# Fitting a Minibinder to a Bacterial RNase H Domain

A protein surface that combines helices with an exposed strand poses a mixed chemical problem. Backbone groups need hydrogen-bond partners, nonpolar side chains favor burial, and charged groups need water or a compensating partner. The target here, a bacterial RNase H type-1 domain-containing protein, presented such a site.

Target sequence: MKKSKKRKSKSRLKEKHGLNIWVDGGSLGASGPSVFAYIFKNSHGDIISKSSGYLGIVSSSIAEYLAIINALNSAEYFLHRDINVFSDCLSVVNHINKENPKKPVYFLELHRSVKKLINKFPSINFHHVSRNHPLIQKCHNLCSSCIKNLRISKVWPY

Starting minibinder, 66 residues: SREAAIALAAAIAERFARDQLRLFGDRGSEPRPFLFSYTDEATGVTYTVTAEVQNGEVRLVSVKEE

A model of the two together, with the target as the first chain:
């Protein structure tokens, strides 16, 4: 039996058998208040949860990395065999997929944390997607709402 | 249930705050706030957890329902 069709449908099979996670992380300005968001979608196409939060003052690339770590930490509360993570941050996705990266130094501990989390799941794959993807846009909106909540709740009064 | 969703949101928020403390260390003696919101799509209810990190400790401050 030829495998070419099976290879093209492999991503659809993962979506049918596992948890699909879209993430976003961002900062206000170059090094201001930073937030994250993620959306959990089951293999049947249902959004099962949406999350967001405040990270303190970090960079946007660190915020994206932390969004992935936080999503995987949260995913441990759900029984799933396969996990697919989708991010619009190519540099972070590429860094995570490296076996033993040496730089940048500020990503190394984050990389170790992701690799430790990967070992807790049967299968995890990290994918770069366009920032125009509808669920990435929903994550952007969750981040924006989180920033608004920070100002209203006096968590970030400045 | 509502109680289970609150407990889950609080557990996740505490884990995030402790993980950030582990990764970046204690940033001084002033309280540093952390905020986490979780929406359960089955009920449409959003739970917002506020936590503080101070002196190497994590403290859950509040859980609000929206």
């Amino acid at each position: 039996m030829k495998k070419s069709k099976k290879r093209k449908s492999k991503s659809r099979l993962k979506e049918k058998h596992g948890l699909n996670i879209w993430v976003d992380g961002g900062s206000l300005g170059a090094s201001g208040p930073s937030v994250f968001a993620y959306i959990f979608k089951n293999s049947h196409g249902d959004i099962i949860s949406k999350s967001s939060g405040y990270l303190g003052i970090v960079s946007s690339s660190i915020a994206e990395y932390l969004a992935i770590i936080n999503a995987l930490n949260s995913a441990e509360y759900f029984l799933h065999r396969d996990i697919n993570v989708f991010s619009d941050c190519l540099s972070v996705v590429n860094h995570i997929n490296k076996e033993n990266p040496k730089k940048p130094v500020y990503f190394l501990e984050l990389h170790r944390s992701v690799k430790k989390l990967i070992n807790k799941f049967p299968s995890i794959n990290f994918h770069h997607v366009s920032r125009n993807h509808p669920l990435i846009q929903k994550c952007h909106n969750l981040c924006s709402s989180c920033i608004k909540n920070l100002r209203i709740s006096k968590v970030w009064p400045y | 249930s509502r109680e289970a969703a609150i407990a889950l949101a609080a557990a996740i928020a505490e884990r995030f705050a402790r993980d950030q403390l582990r990764l970046f260390g204690d940033r001084g003696s002033e309280p540093r706030p952390f905020l986490f919101s979780y929406t359960d799509e089955a009920t449409g209810v959003t739970y917002t957890v506020t936590a503080e990190v101070q002196n190497g400790e994590v403290r859950l401050v509040s859980v609000k329902e929206e």

All structures were modeled, and the binding effects estimated from them have not been tested by experiment.

In the starting model, the binder's first helix lay against the target's helical surface, while its first strand paired with target Lys50, Ser52 and Tyr54. Each round mutated the best design so far, and mutation labels always refer to the binder.

## Round 1: L35K/S37V

L35K/S37V was predicted to impair binding severely. Binder Leu35 and Ser37 had formed backbone hydrogen bonds with target Tyr54 and Ser52, respectively, but the variant could not be placed reliably. Lysine and valine can form the same backbone bonds, so those contacts alone did not explain the loss.

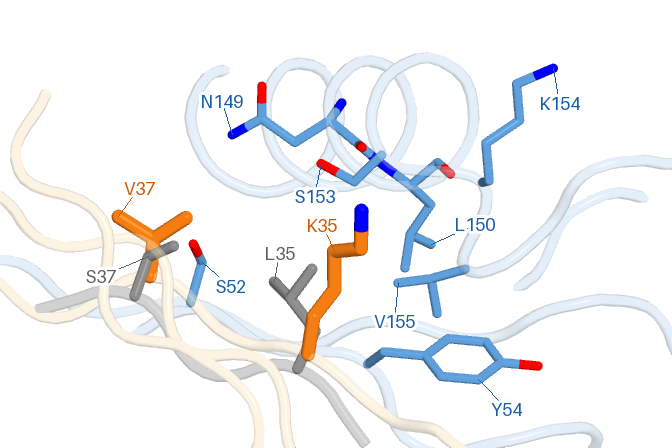
L35K/S37V is overlaid on the earlier pose, with old side chains in gray, new ones in orange and target residues, including Ser52 and Tyr54, in blue. Each close-up shows one of several predicted models, with close polar atoms joined by dashes; the text goes by what most predictions agree on, which may be fewer bonds.

## Round 2: L35Q

With L35Q alone, predicted affinity decreased sharply. No dependable pose remained in which to assess the pairing with target Tyr54. Glutamine replaces a branched hydrocarbon with a polar amide, which suggested that leucine's shape and nonpolar character helped seat the strand.

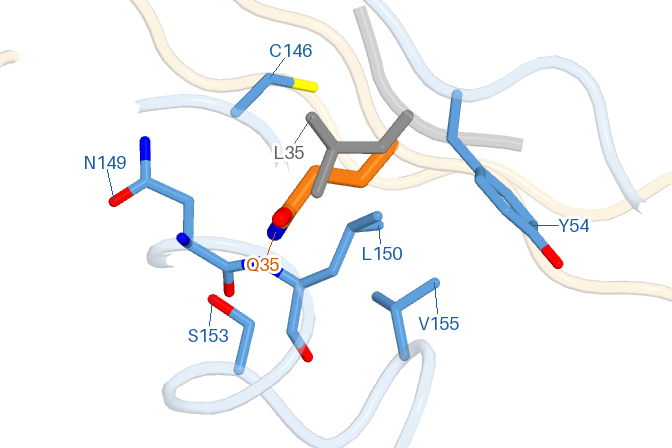
L35Q is superimposed on the earlier pose near target Tyr54, Leu150 and Val155.

## Round 3: F24E/L35F

F24E/L35F ranked far lower than the starting design. Binder Phe24 had rested against target Leu66, and Leu35 had paired with target Tyr54; the variant's placement was uncertain. A charge at a nonpolar contact or a bulky ring on the strand could have been responsible.

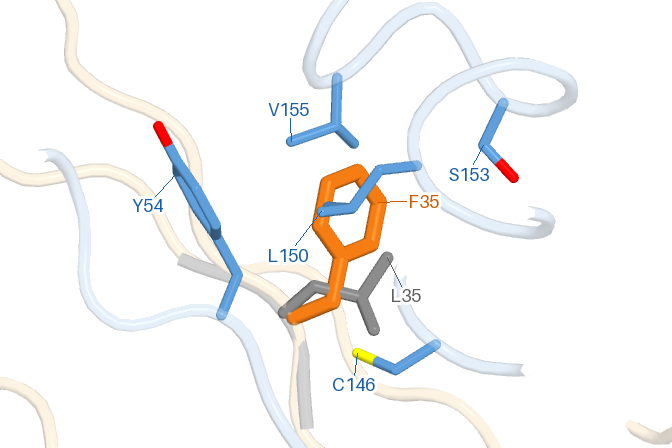
L35F is laid onto the earlier pose beside target Tyr54, Cys146 and Leu150.

## Round 4: L8D/F24D

Predicted affinity fell steeply with L8D/F24D. Binder Leu8 and Phe24 had covered target Tyr77 and Leu66, respectively, and the mutated binder found no convincing position. Aspartate is costly to bury and poorly suited to helices, a plausible penalty at either site.

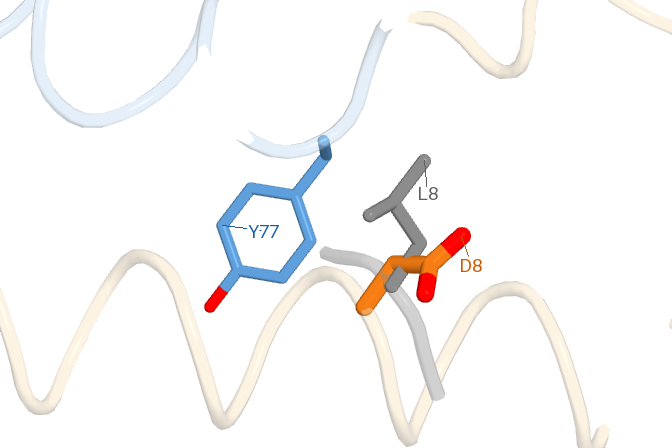
L8D is overlaid on the earlier pose next to target Tyr77.

## Round 5: P33L

P33L was predicted to improve binding and was carried forward in the best design so far. Binder Pro33 had only grazed target Tyr54, whereas Leu33 packed against target Tyr158. Binder Leu35 also gained contact with target Val155. Leucine probably extended the nonpolar interface, and removing proline's backbone constraint may have helped the strand settle.

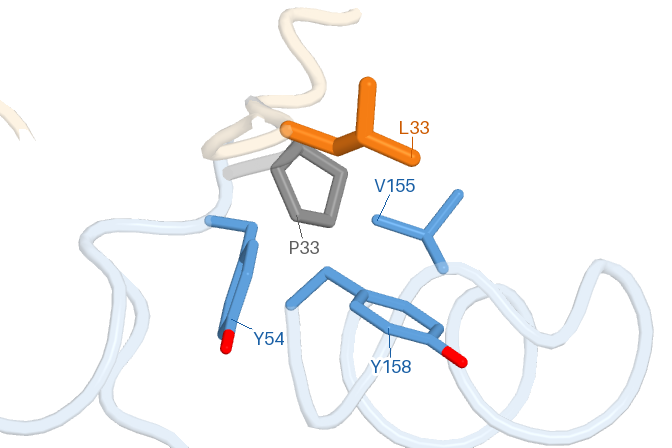
P33L is shown with target Tyr54, Val155 and Tyr158.

## Round 6: R32W

Adding R32W made the design rank far lower than P33L alone. Binder Arg32 had made only marginal contact with target Leu55, yet with tryptophan there was no reliable pose. So slight a contact did not explain so large an effect.

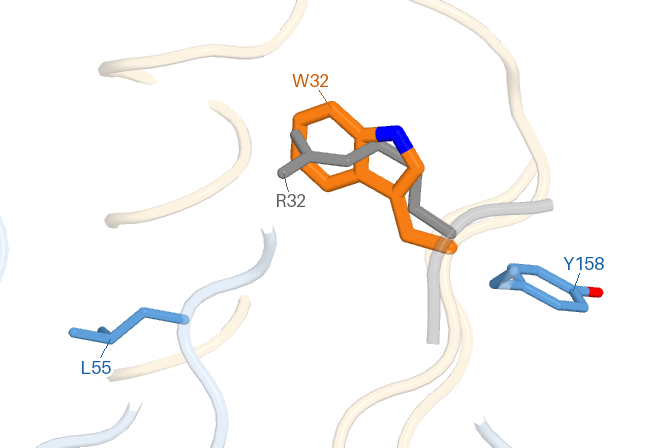
R32W appears with target Leu55 and Tyr158.

## Round 7: F36M

F36M caused a large decrease in predicted affinity. Binder Phe36 had packed against the target's own Phe36 and Ser51. Methionine still touched target Phe36 but met target Tyr38 in place of Ser51. Hydrophobicity alone seemed insufficient here, perhaps because a rigid, flat ring fitted better than a flexible chain.

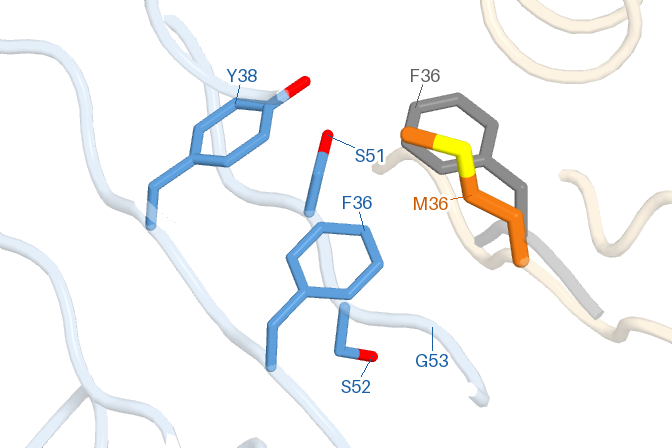
F36M is drawn with target Phe36, Tyr38 and Ser51.

## Round 8: L23E

L23E was predicted to impair binding greatly. Binder Leu23 had lain against target Glu109 and Leu110, and the variant had no trustworthy placement. Glutamate probably sacrificed nonpolar packing while bringing a negative charge close to another.

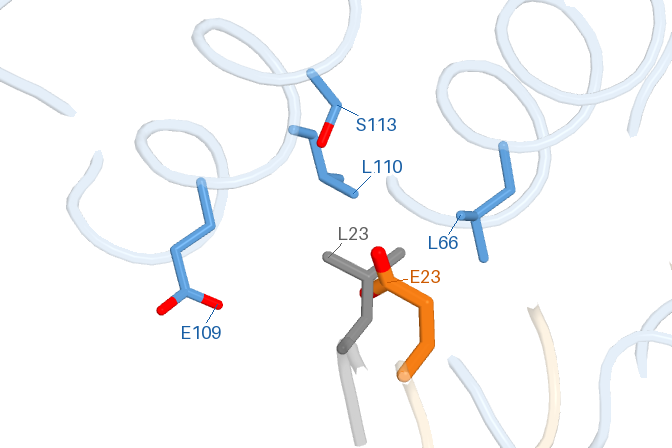
L23E is shown near target Leu66, Glu109 and Leu110.

## Round 9: R27K/F36R

The R27K/F36R variant ranked far lower. In a binder loop, Arg27 had brushed target Tyr158, while Lys27 made no lasting contact. Binder Arg36 stayed against target Phe36 and formed hydrogen bonds with target Tyr38, Ser51, Ser74 and the Ser52 backbone. However, binder Ile12 lost its packing against target Ser74 and Tyr77, and binder Tyr38 left target Ser49. The new bonds may not have repaid the lost packing and the burial of a charge, although neither mutation was tried alone.

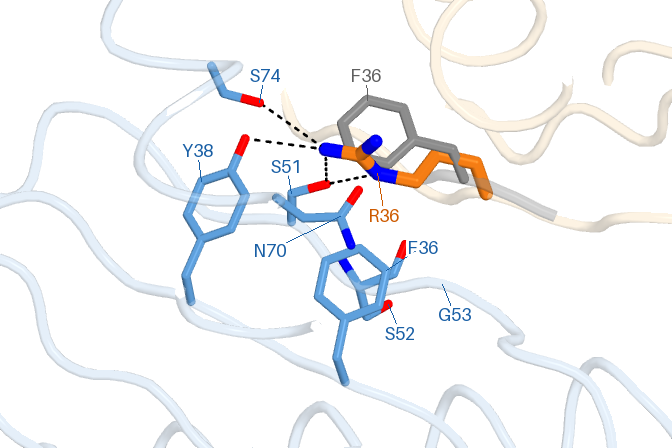
F36R appears among target Phe36, Tyr38, Ser51 and Ser74.

## Round 10: F24L

Predicted affinity decreased with F24L. In the best design so far, binder Phe24 touched target Val58 and Leu66, and leucine kept both partners. The smaller side chain probably filled this nonpolar patch less completely.

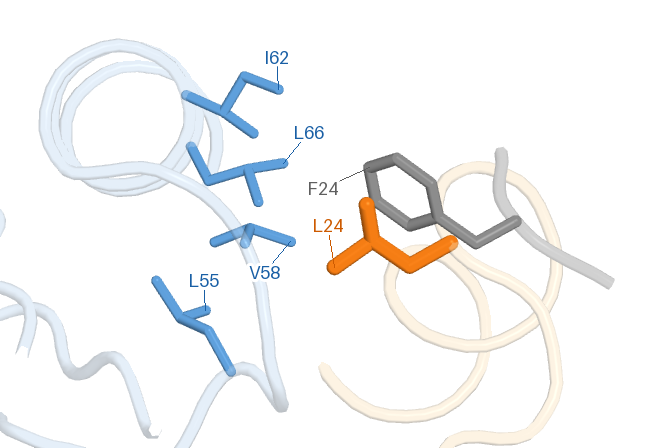
F24L is shown with target Val58, Ile62 and Leu66.

## Round 11: F16Q/F34L

F16Q/F34L was predicted to impair binding substantially. Binder Phe16 had contacted target Phe36, Leu55 and Asn70; glutamine lost Leu55 and added a hydrogen bond to Asn70. Binder Leu34 retained phenylalanine's contact with target Leu55. Farther away, binder Tyr38 lost target Ser49, and binder Glu41 lost its backbone bond to target Ile48. New polar contacts apparently did not compensate for removing two rings, whose separate contributions remained unknown.

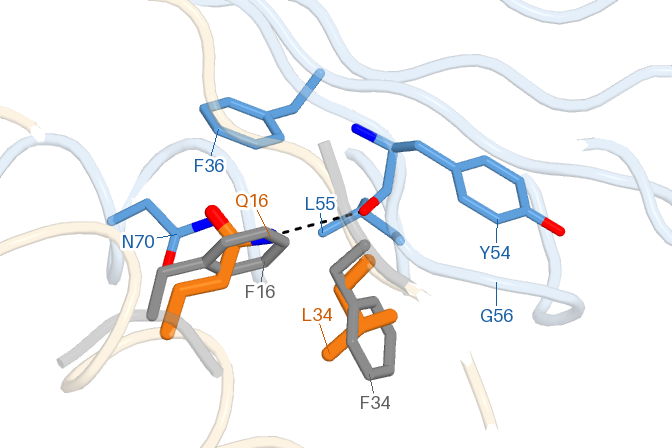
F16Q/F34L is drawn with target Phe36, Leu55 and Asn70.

## Round 12: R15Q/L23R

A large drop in predicted affinity followed R15Q/L23R. Binder Arg15 had formed a hydrogen bond with target Asn73 and a salt bridge with target Glu76, while binder Leu23 had packed against target Glu109 and Leu110. The variant could not be positioned reliably. Glutamine cannot form the salt bridge, and position 23 may have disfavored either charge, but the two effects were not separated.

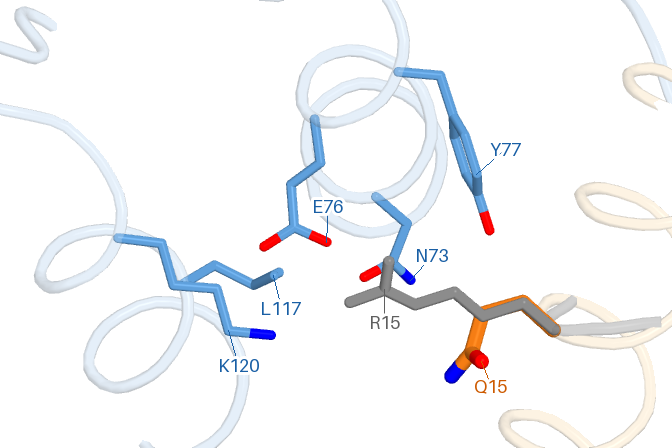
R15Q is superimposed on the earlier pose near target Asn73, Glu76 and Lys120.

## Round 13: R15N/Q20W

R15N/Q20W ranked far below the best design so far. No credible pose emerged. Short, neutral asparagine could not reproduce the salt bridge to target Glu76, and tryptophan may have crowded target Leu55 and Leu66, which binder Gln20 had only skimmed. Either mutation could have accounted for the result.

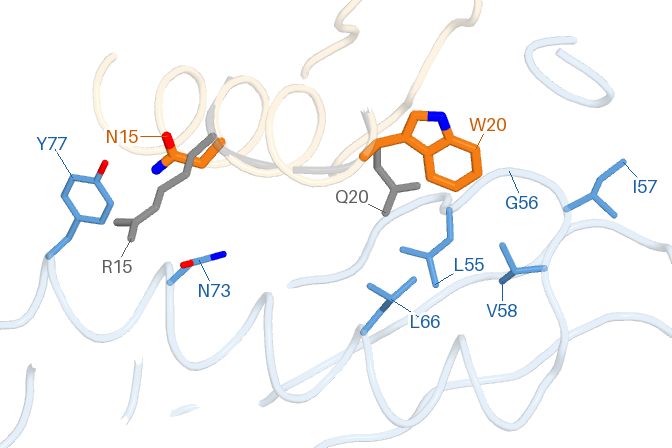
R15N/Q20W is laid onto the earlier pose near target Leu55, Leu66 and Asn73.

## Round 14: D19T/Y38F

Predicted affinity increased with D19T/Y38F, and both mutations joined P33L in the best design so far. Binder Thr19 kept aspartate's hydrogen bond to target Asn73. Binder Phe38 kept tyrosine's contact with target Ser49 but lost target Phe78.

Elsewhere, binder Arg15 shifted its hydrogen bond from the side chain of target Asn73 to its backbone, packed against target Tyr77 and moved away from the like charge of target Lys120. Binder Gln20 gained a bond to the backbone of target Leu55, while binder Arg22 lost its salt bridge with target Glu109. Shedding a charge and a hydroxyl may have made the interface cheaper to bury, but neither mutation could be credited alone.

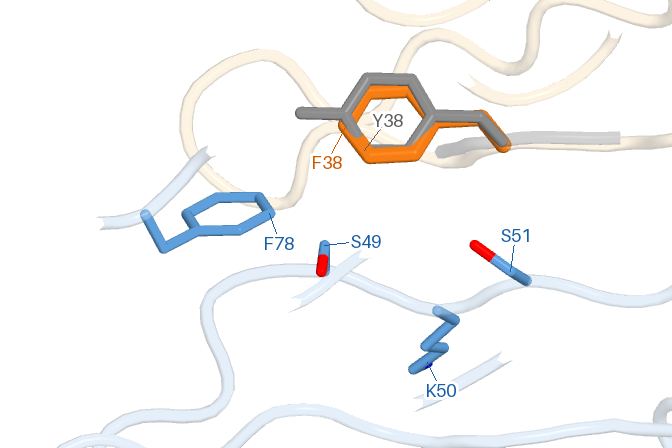
Y38F is shown with target Ser49, Lys50, Ser51 and Phe78.

## Round 15: A11L/L35E

Against this updated design, A11L/L35E ranked far lower. Binder Leu11 touched target Tyr77, as alanine had. Binder Leu35 had paired with target Tyr54 and packed against target Asn149, Leu150 and Val155; Glu35 instead bonded through its backbone to target Ser51 and Ser52. Binder Leu33 also lost target Tyr158. The strand appeared to have slipped, possibly because glutamate avoided the largely nonpolar patch, though A11L may have contributed.

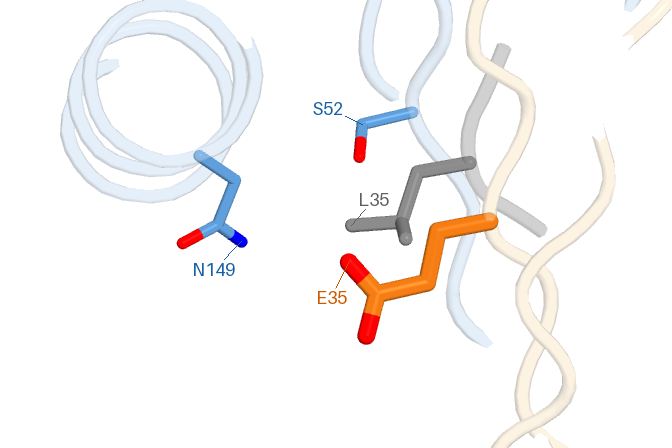
L35E appears near target Ser52 and Asn149, with the old binder overlaid on the new pose.

## Round 16: Q20V/E41Y

Q20V/E41Y was predicted to impair binding strongly. Binder Val20 lost glutamine's hydrogen bond to the backbone of target Leu55 and had no persistent partner. Binder Glu41 had lain along target residues 47 to 50, with a backbone bond to Ile48 and a salt bridge to Lys50. Tyrosine retained only packing against target Ile47 and Ile48, and binder Leu33 lost target Tyr158. Removing polar anchors from both helix and loop was a plausible cause.

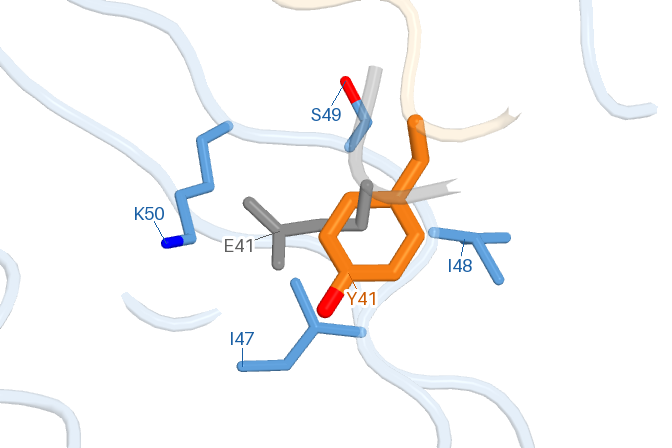
E41Y is drawn beside target Ile47, Ile48, Ser49 and Lys50.

## The resulting design

The best design overall carried D19T/P33L/Y38F. It ranked far higher than the start, and its interface was predicted with confidence.

Final sequence: SREAAIALAAAIAERFARTQLRLFGDRGSEPRLFLFSFTDEATGVTYTVTAEVQNGEVRLVSVKEE

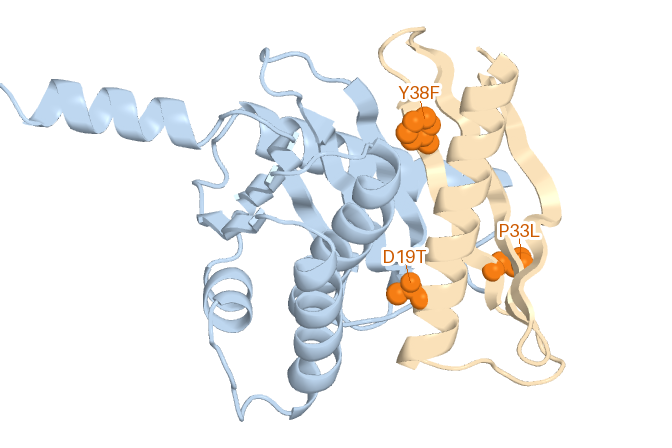
The final complex shows the target in pale blue, the binder in pale orange and the D19T/P33L/Y38F side chains as orange spheres.

## What the target wanted from a binder

Along the strand, the predictions favored backbone pairing of binder positions 35, 37 and 39 with target Tyr54, Ser52 and Lys50. Single mutations supported leucine at binder positions 33 and 35 and phenylalanine at 36. On the binder helix, they supported nonpolar Leu23 against target Leu110 and aromatic Phe24 against target Val58 and Leu66.

Paired mutations gave less direct support for binder Leu8, Phe16 and Phe34 as packing residues, and for Thr19 together with Phe38. They also favored keeping the binder's polar anchors: Arg15 for target Glu76, Gln20 for the backbone of target Leu55, and Glu41 for target Lys50.

The predictions argued against polar or charged groups at the nonpolar contacts, non-aromatic replacements for the binder's rings at 24 and 36, and tryptophan at 32. Designs that gained hydrogen bonds while giving up the ring at 16 or 36 still ranked far lower.